Q: The target is a bacterial DUF2791 family P-loop domain-containing protein.

Target sequence: MQIRLKGFDTDLLQEVGCKVRDLYAANSEVPERIRSRADDTYVESLAMAVTGDLGGKIGIAPRIFLKKLVGEVLDRIDQFEDFDPRQHYALTISDTELSPVERAARRADSTDDIELDL

Starting minibinder: GEEEQEAYLRAFFEDAAEALERMIRRALKGPITAEELLDIIEEYMDLIFLLAPAMVDPEILEEEEAYFEERLRELARRFREALRRQEERQ

Here is the predicted structure of the unmutated complex.
Amino acid sequence: MQIRLKGFDTDLLQEVGCKVRDLYAANSEVPERIRSRADDTYVESLAMAVTGDLGGKIGIAPRIFLKKLVGEVLDRIDQFEDFDPRQHYALTISDTELSPVERAARRADSTDDIELDL
Amino acid sequence: GEEEQEAYLRAFFEDAAEALERMIRRALKGPITAEELLDIIEEYMDLIFLLAPAMVDPEILEEEEAYFEERLRELARRFREALRRQEERQ
Repeated sequence: MQIRLKGFDTDLLQEVGCKVRDLYAANSEVPERIRSRADDTYVESLAMAVTGDLGGKIGIAPRIFLKKLVGEVLDRIDQFEDFDPRQHYALTISDTELSPVERAARRADSTDDIELDL
Repeated sequence: GEEEQEAYLRAFFEDAAEALERMIRRALKGPITAEELLDIIEEYMDLIFLLAPAMVDPEILEEEEAYFEERLRELARRFREALRRQEERQ
């Protein structure tokens, strides 16, 4: 029996993210800056962080992941010579930017974080 | 239900189209041909469609695919028009 949820979908999300980064870089004035600062390892970590913040359900991560990758990471690398996402970017996902489906998934994850006290 | 999945998929496509628009506007600052512009749109569209099956049931995706493709064709027409006007200025 094959487990297809997080492992498969997470790899696809990371792969698509790297391809979007490459497409972005190929059409930027600073392609090597983008490729070096948003390298494969960073794109992978961002995909994992968004997925985890949204309850670990990969099916609701793609919208927010691409929005953060392009609009907050790649755009800033392109615009700001000194921007290093590992040092200067902290992922923040507010409830107001989430759809109802995404908010429900995040809320379920918060409930699951409640630990038993002894 | 089905209505919630349709709304969610449409929100995804609209946000993806906004990201594509940002990339195209950057590409237009440089020397780009109409063929290169179309290639960016098609490649990005292919990537977006790779993610969509993870987000909704396949029946919903089939129903919404024509909607998304038409929206992207409209965007492509707008950018080709903008490029043509830019070339006429030079």

All structures and outcomes here are computed predictions about the interface, not measurements.

Binder Met55 rests against target Pro62. If the starting design acquires M55Y, which way does binding move?

A: Downward, the prediction says, so the starting design remains the incumbent. The variant has no reliable placement on the target. Perhaps a rigid aromatic ring fits beside Pro62 less easily than flexible methionine.

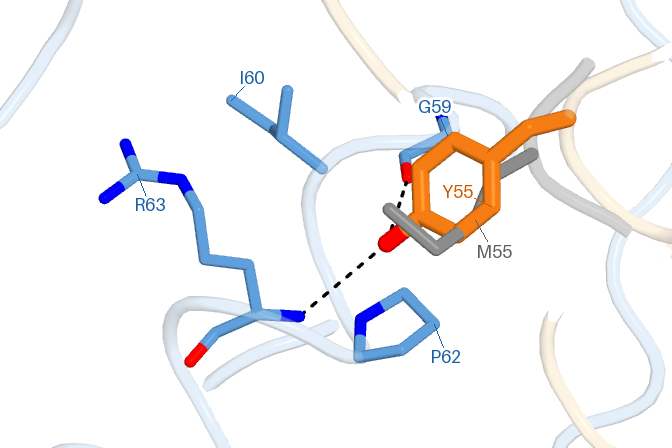
M55Y near target Gly59, Ile60, Pro62 and Arg63, with the old side chain gray, the new one orange and target residues blue. Only one of the repeated predictions is pictured each time, with dashes for its possible hydrogen bonds; a bond that most other predictions lack is treated as absent in the text.

Q: Binder Tyr8 lies against target Ile60 and Glu102, hydrogen bonding to Glu102 and the Ile60 backbone. Assume Y8E is introduced. Is binding predicted to drop?

A: Yes, sharply, and no convincing bound arrangement emerges. Glutamate gives up the ring's nonpolar surface and would bring a negative charge near Glu102, either of which could be costly.

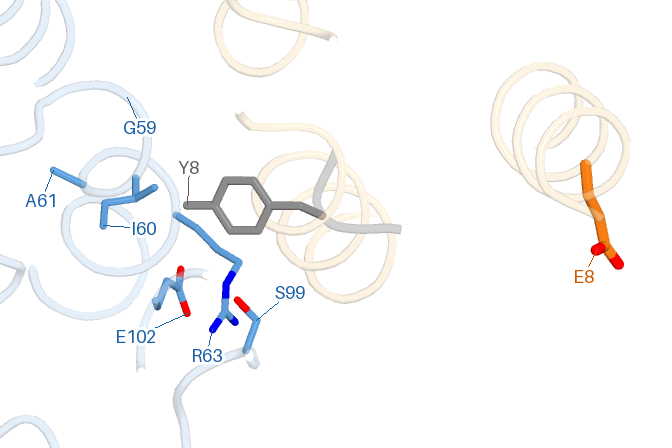
Y8E laid onto the incumbent's pose, near target Ile60, Arg63 and Glu102.

Q: Binder Ala27 touches target Asn27, and binder Met55 touches target Pro62. Do A27N and M55K together make this a weaker binder?

A: Yes, it is predicted to be far weaker, with its position on the target uncertain. Polar groups may be poor replacements at these close contacts, but neither substitution can be singled out.

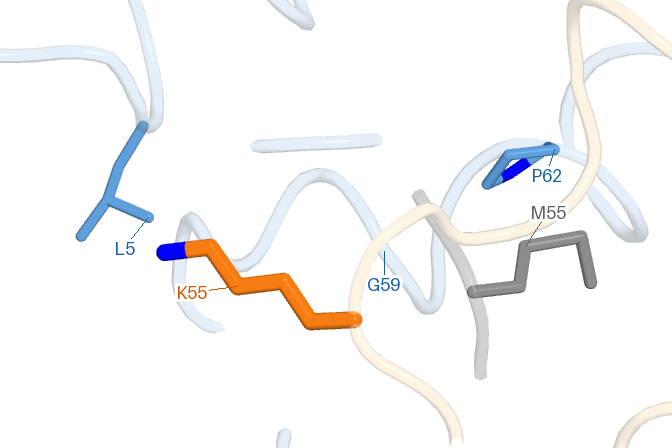
M55K laid onto the incumbent's pose, near target Leu5, Gly59 and Pro62.

Q: Binder Leu51 sits among target Leu13, Val16, Pro62 and Leu66, while binder Ala27 meets target Asn27. How would you characterise A27S with L51I?

A: As severely impaired binding in the model, with no dependable contacts to inspect. Isoleucine branches nearer the backbone than leucine and may fit this hydrophobic patch poorly, though the serine could also contribute.

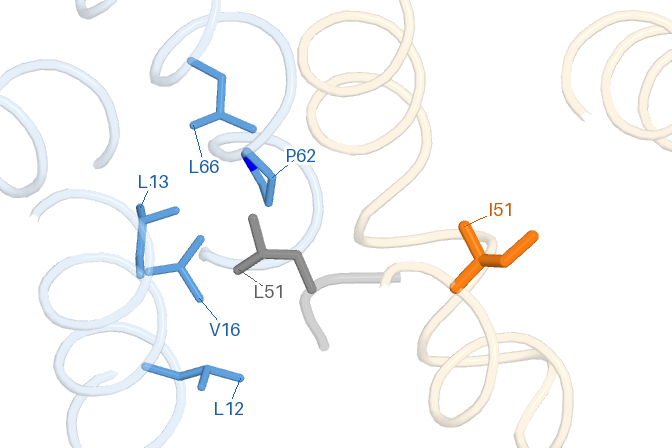
L51I laid onto the incumbent's pose, among target Leu12, Leu13, Val16, Pro62 and Leu66.

Q: Binder Tyr8 contacts target Ile60 and Glu102. Binder Arg26 leans on and hydrogen bonds to target Tyr24, and forms salt bridges with target Asp75 and Asp78. What would you expect from Y8R with R26Q?

A: Expect much weaker binding. The model cannot place this variant with confidence. Glutamine lacks the charge for salt bridges, and arginine may replace tyrosine's packing badly, but their effects cannot be separated.

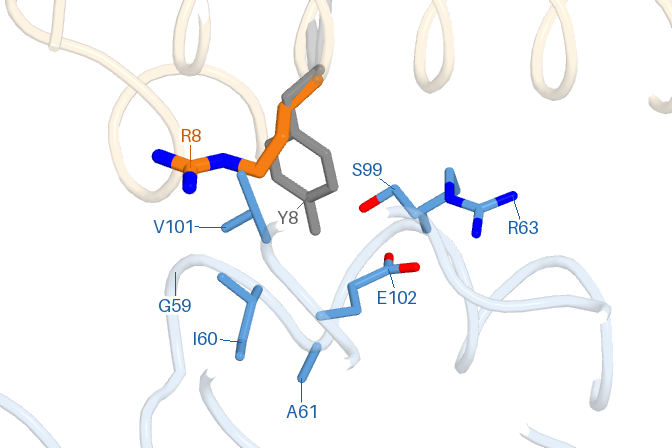
Y8R laid onto the incumbent's pose, near target Ile60, Arg63, Val101 and Glu102.

Q: Binder Ala19 touches target Val70. Does the A19I variant represent an improvement?

A: Yes, a large predicted improvement, and it becomes the incumbent. Ile19 reaches target Leu66 and Lys67 as well as Val70. Elsewhere, binder Asp15 gains contact with Lys67, while binder Tyr8 loses its hydrogen bond to target Glu102. The larger hydrophobic side chain probably fills space that alanine leaves open. Even lysine can be part of such a surface, since its charge sits at the end of a hydrocarbon chain.

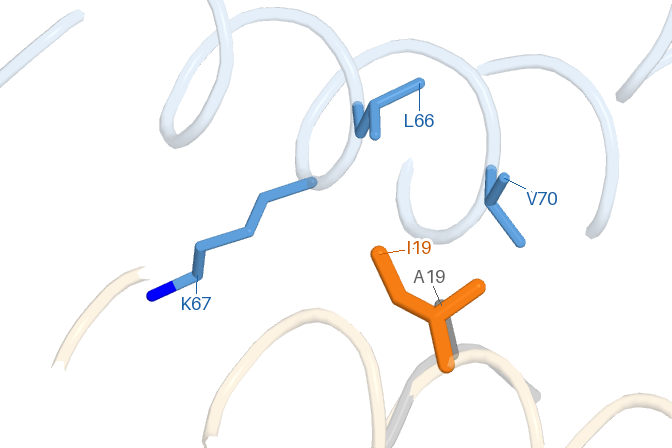
A19I beside target Leu66, Lys67 and Val70.

Q: Binder Arg26 now packs against and hydrogen bonds to target Tyr24, and pairs with target Asp78. Binder Ile40 touches target Leu23 and Asn27. If the incumbent acquires R26K and I40F, where does binding go?

A: Upward in the prediction, and both substitutions are carried forward. Lys26 loses the hydrogen bond but stays against Tyr24 and forms salt bridges with both target Asp75 and Asp78. Phe40 rests on Leu23 and no longer meets Asn27. The gain could come from better charge pairing, a broader nonpolar face over Leu23, or both.

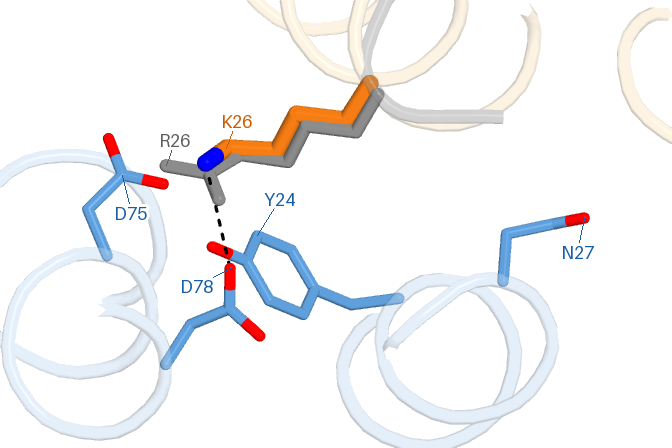
R26K near target Tyr24, Asn27, Asp75 and Asp78.

Q: Binder Ile19 nestles against target Leu66, Lys67 and Val70. Suppose I19K is introduced. Is binding predicted to fall?

A: Yes, steeply, and the bound arrangement becomes uncertain. Lysine would put a charge into a largely nonpolar contact, next to the target's positive Lys67. This suggests the position needs hydrophobic character as well as size.

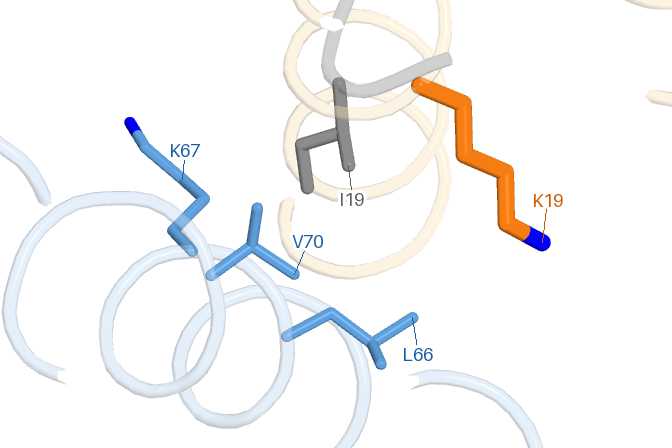
I19K laid onto the incumbent's pose, beside target Leu66, Lys67 and Val70.

Q: Binder Gly30 lies in a loop and has no lasting target contact. Does G30N weaken the binder?

A: No, predicted binding is about the same, and the incumbent stays. Asn30 only grazes target Asn27 and Glu29, probably too lightly to matter.

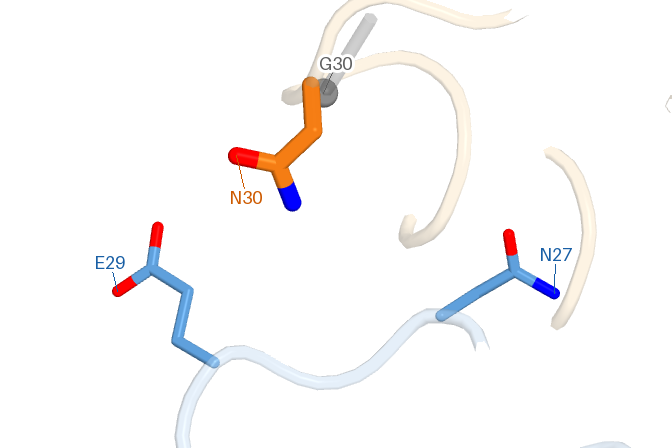
G30N near target Asn27 and Glu29.

Q: The binder's own Ile60, in its third helix, makes no consistent contact with the target. What is the outcome of I60V?

A: Essentially unchanged binding in the model, so it is not kept. Val60 also stays off the interface. Binder Tyr8 regains its hydrogen bond to target Glu102, an indirect change with no evident benefit.

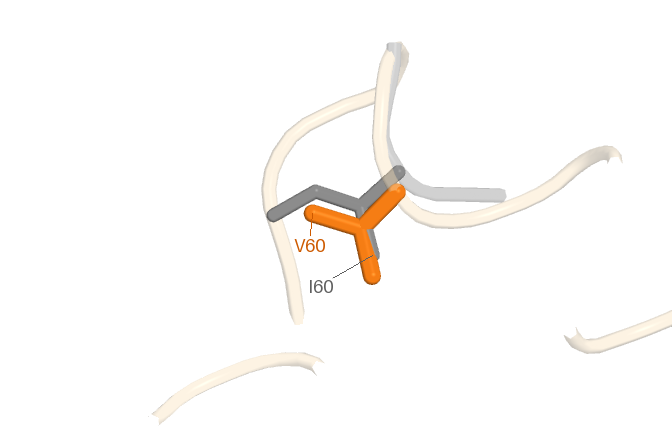
I60V in the binder, with no target residue close enough to draw.

Q: Binder Arg22 forms a salt bridge with target Asp75, and binder Phe40 covers target Leu23. What would you expect from R22K with F40Y?

A: Expect roughly unchanged binding, with neither substitution retained. Lys22 preserves the salt bridge, while Tyr40 stays on Leu23 and adds a hydrogen bond to its backbone. That bond may merely repay the cost of taking the hydroxyl out of water, although the two substitutions could also offset each other.

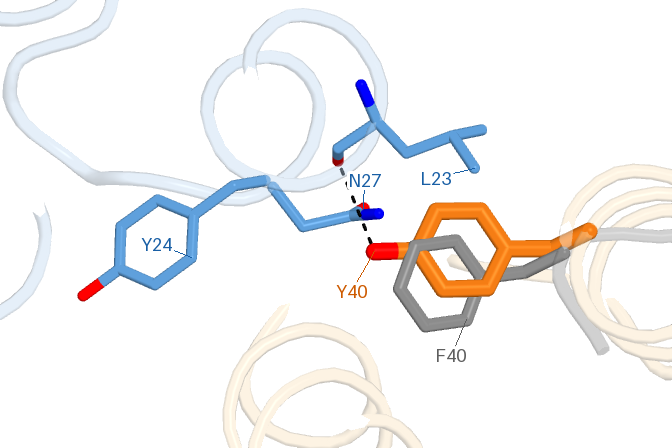
F40Y beside target Leu23, Tyr24 and Asn27.

Q: Binder Glu43 also touches target Leu23. Is the E43S variant an improvement?

A: No, computed binding is neither better nor worse, and Glu43 stays. Ser43 still reaches Leu23, while binder Tyr44 loses contact with it. Glutamate's length and charge appear dispensable here.

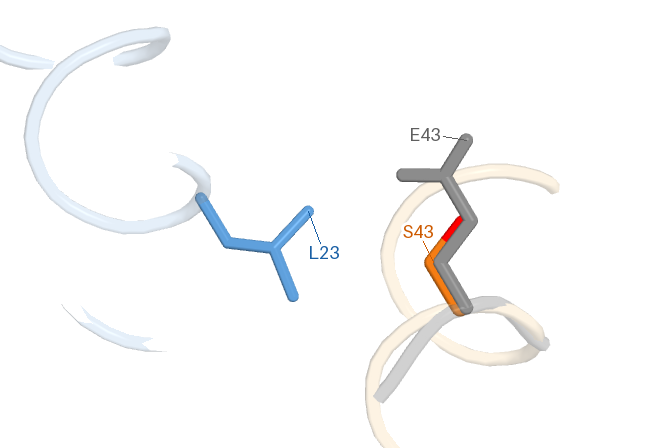
E43S beside target Leu23.

Q: Binder Tyr8 now hydrogen bonds to the backbone of target Gly59 and Ile60, and lies against target Ile60, Val101 and Glu102. If the incumbent acquires Y8L, which way does binding move?

A: Probably nowhere; the prediction stays flat and tyrosine is kept. Leu8 packs against the same residues without the hydrogen bonds, and binder Phe12 loses contact with target Leu66. Alongside the large loss with Y8E in the starting design, this suggests that nonpolar packing matters more here than the hydroxyl.

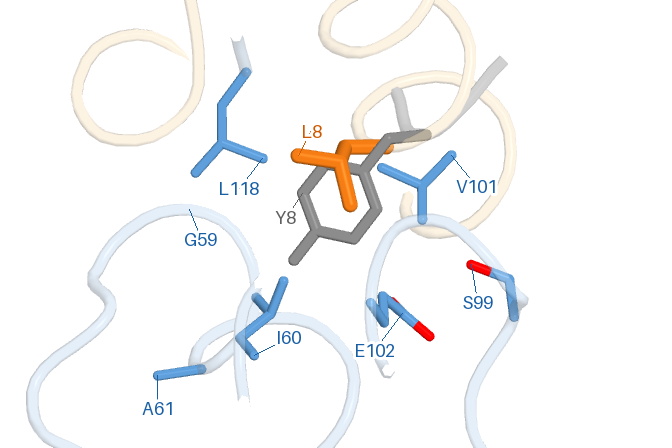
Y8L near target Gly59, Ile60, Val101 and Glu102.

Q: Binder Leu47 contacts target Lys19 and Val20, and binder Leu51 contacts target Leu12, Leu13, Val16 and Pro62. Assume L47F and L51P arrive together. Is binding predicted to drop?

A: Yes, by a wide margin, leaving no trustworthy picture of the complex. Proline cannot donate a backbone hydrogen bond and may distort the binder's second helix. Phenylalanine could also crowd its site, so the cause is unresolved.

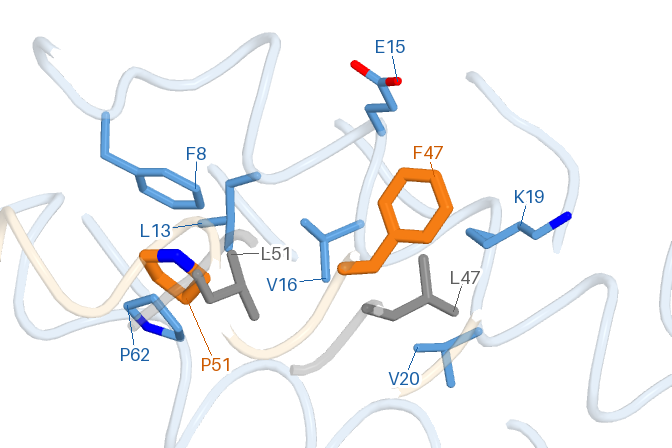
L47F and L51P laid onto the incumbent's pose, near target Leu13, Val16, Lys19, Val20 and Pro62.

Q: Binder Pro58, in the third helix, has no stable target contact. Does P58E make a weaker binder?

A: No, modelled binding is about level, and the incumbent stands. Glu58 finds no steady partner on the target either, which likely explains the lack of effect.

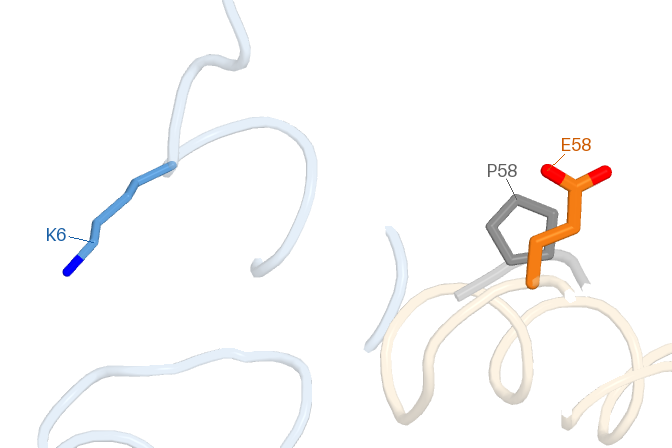
P58E with target Lys6.

Q: Binder Leu51 meets target Leu12, Leu13, Val16 and Pro62. How would you characterise L51V on its own?

A: As impaired binding, by prediction, so leucine stays. Val51 keeps Val16 and Pro62 but no longer reaches Leu12 or Leu13, and binder Leu50 shifts from target Val16 to Leu12. Valine is hydrophobic too, so the likely problem is that it is too short to fill the patch.

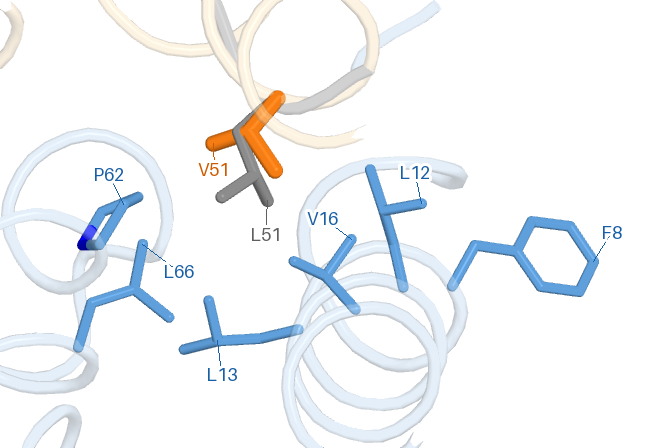
L51V among target Leu12, Leu13, Val16 and Pro62.

Q: Binder Glu4 just brushes target Val101. What would you expect from E4D?

A: Expect much the same binding, so the substitution is not adopted. Aspartate keeps the charge and the same faint contact, consistent with a minor role at the rim.

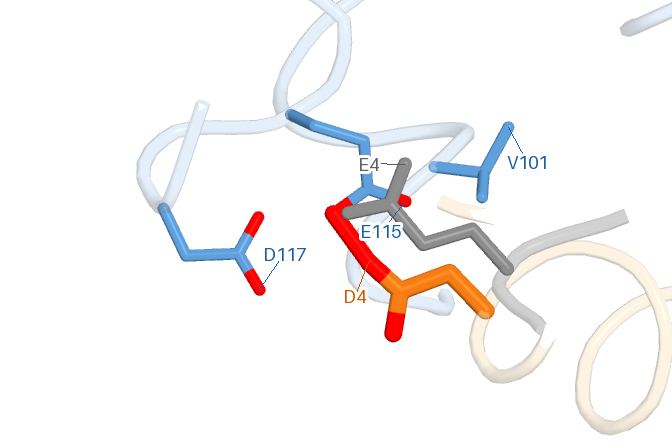
E4D near target Val101, Glu115 and Asp117.

Q: Which design comes out best overall?

A: The incumbent carrying A19I, R26K and I40F. It is predicted to bind far better than the starting design, with a confidently modelled interface formed by its first two helices.

Final sequence: GEEEQEAYLRAFFEDAAEILERMIRKALKGPITAEELLDFIEEYMDLIFLLAPAMVDPEILEEEEAYFEERLRELARRFREALRRQEERQ

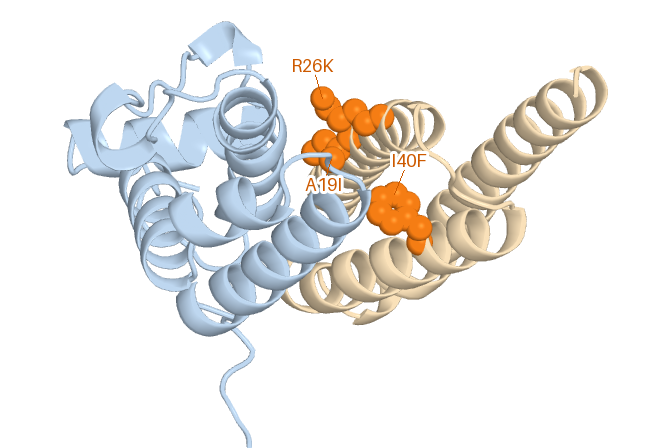
The final complex, with the target pale blue, the binder pale orange and the side chains from A19I, R26K and I40F as orange spheres.

Q: What does this target want from a binder?

A: The predictions favor well-fitted hydrophobic side chains bordered by complementary charges. The clearest cases are binder Ile19, against target Leu66, Lys67 and Val70, and binder Leu51, which reaches target Leu12 and Leu13 where valine cannot. Binder position 8 accepts tyrosine or leucine against target Ile60, and position 55 prefers methionine to tyrosine beside target Pro62. Binder Phe12, Met23 and Leu47 add packing, though none is changed alone.

Among the charges, the favored design pairs binder Asp15 with target Arg63 and Lys67, and presents binder Arg22 and Lys26 to the acidic patch of target Asp75 and Asp78. Lys26 is favored jointly with binder Phe40, whose ring covers target Leu23.

The predictions argue against glutamate at binder position 8, lysine at 19, valine at 51 and tyrosine at 55. Polar residues at 27, a neutral residue at 26 and proline at 51 are also suspect, but appear only in paired substitutions. The changes tried at binder positions 4, 30, 43, 58 and 60 offer little predicted gain or loss.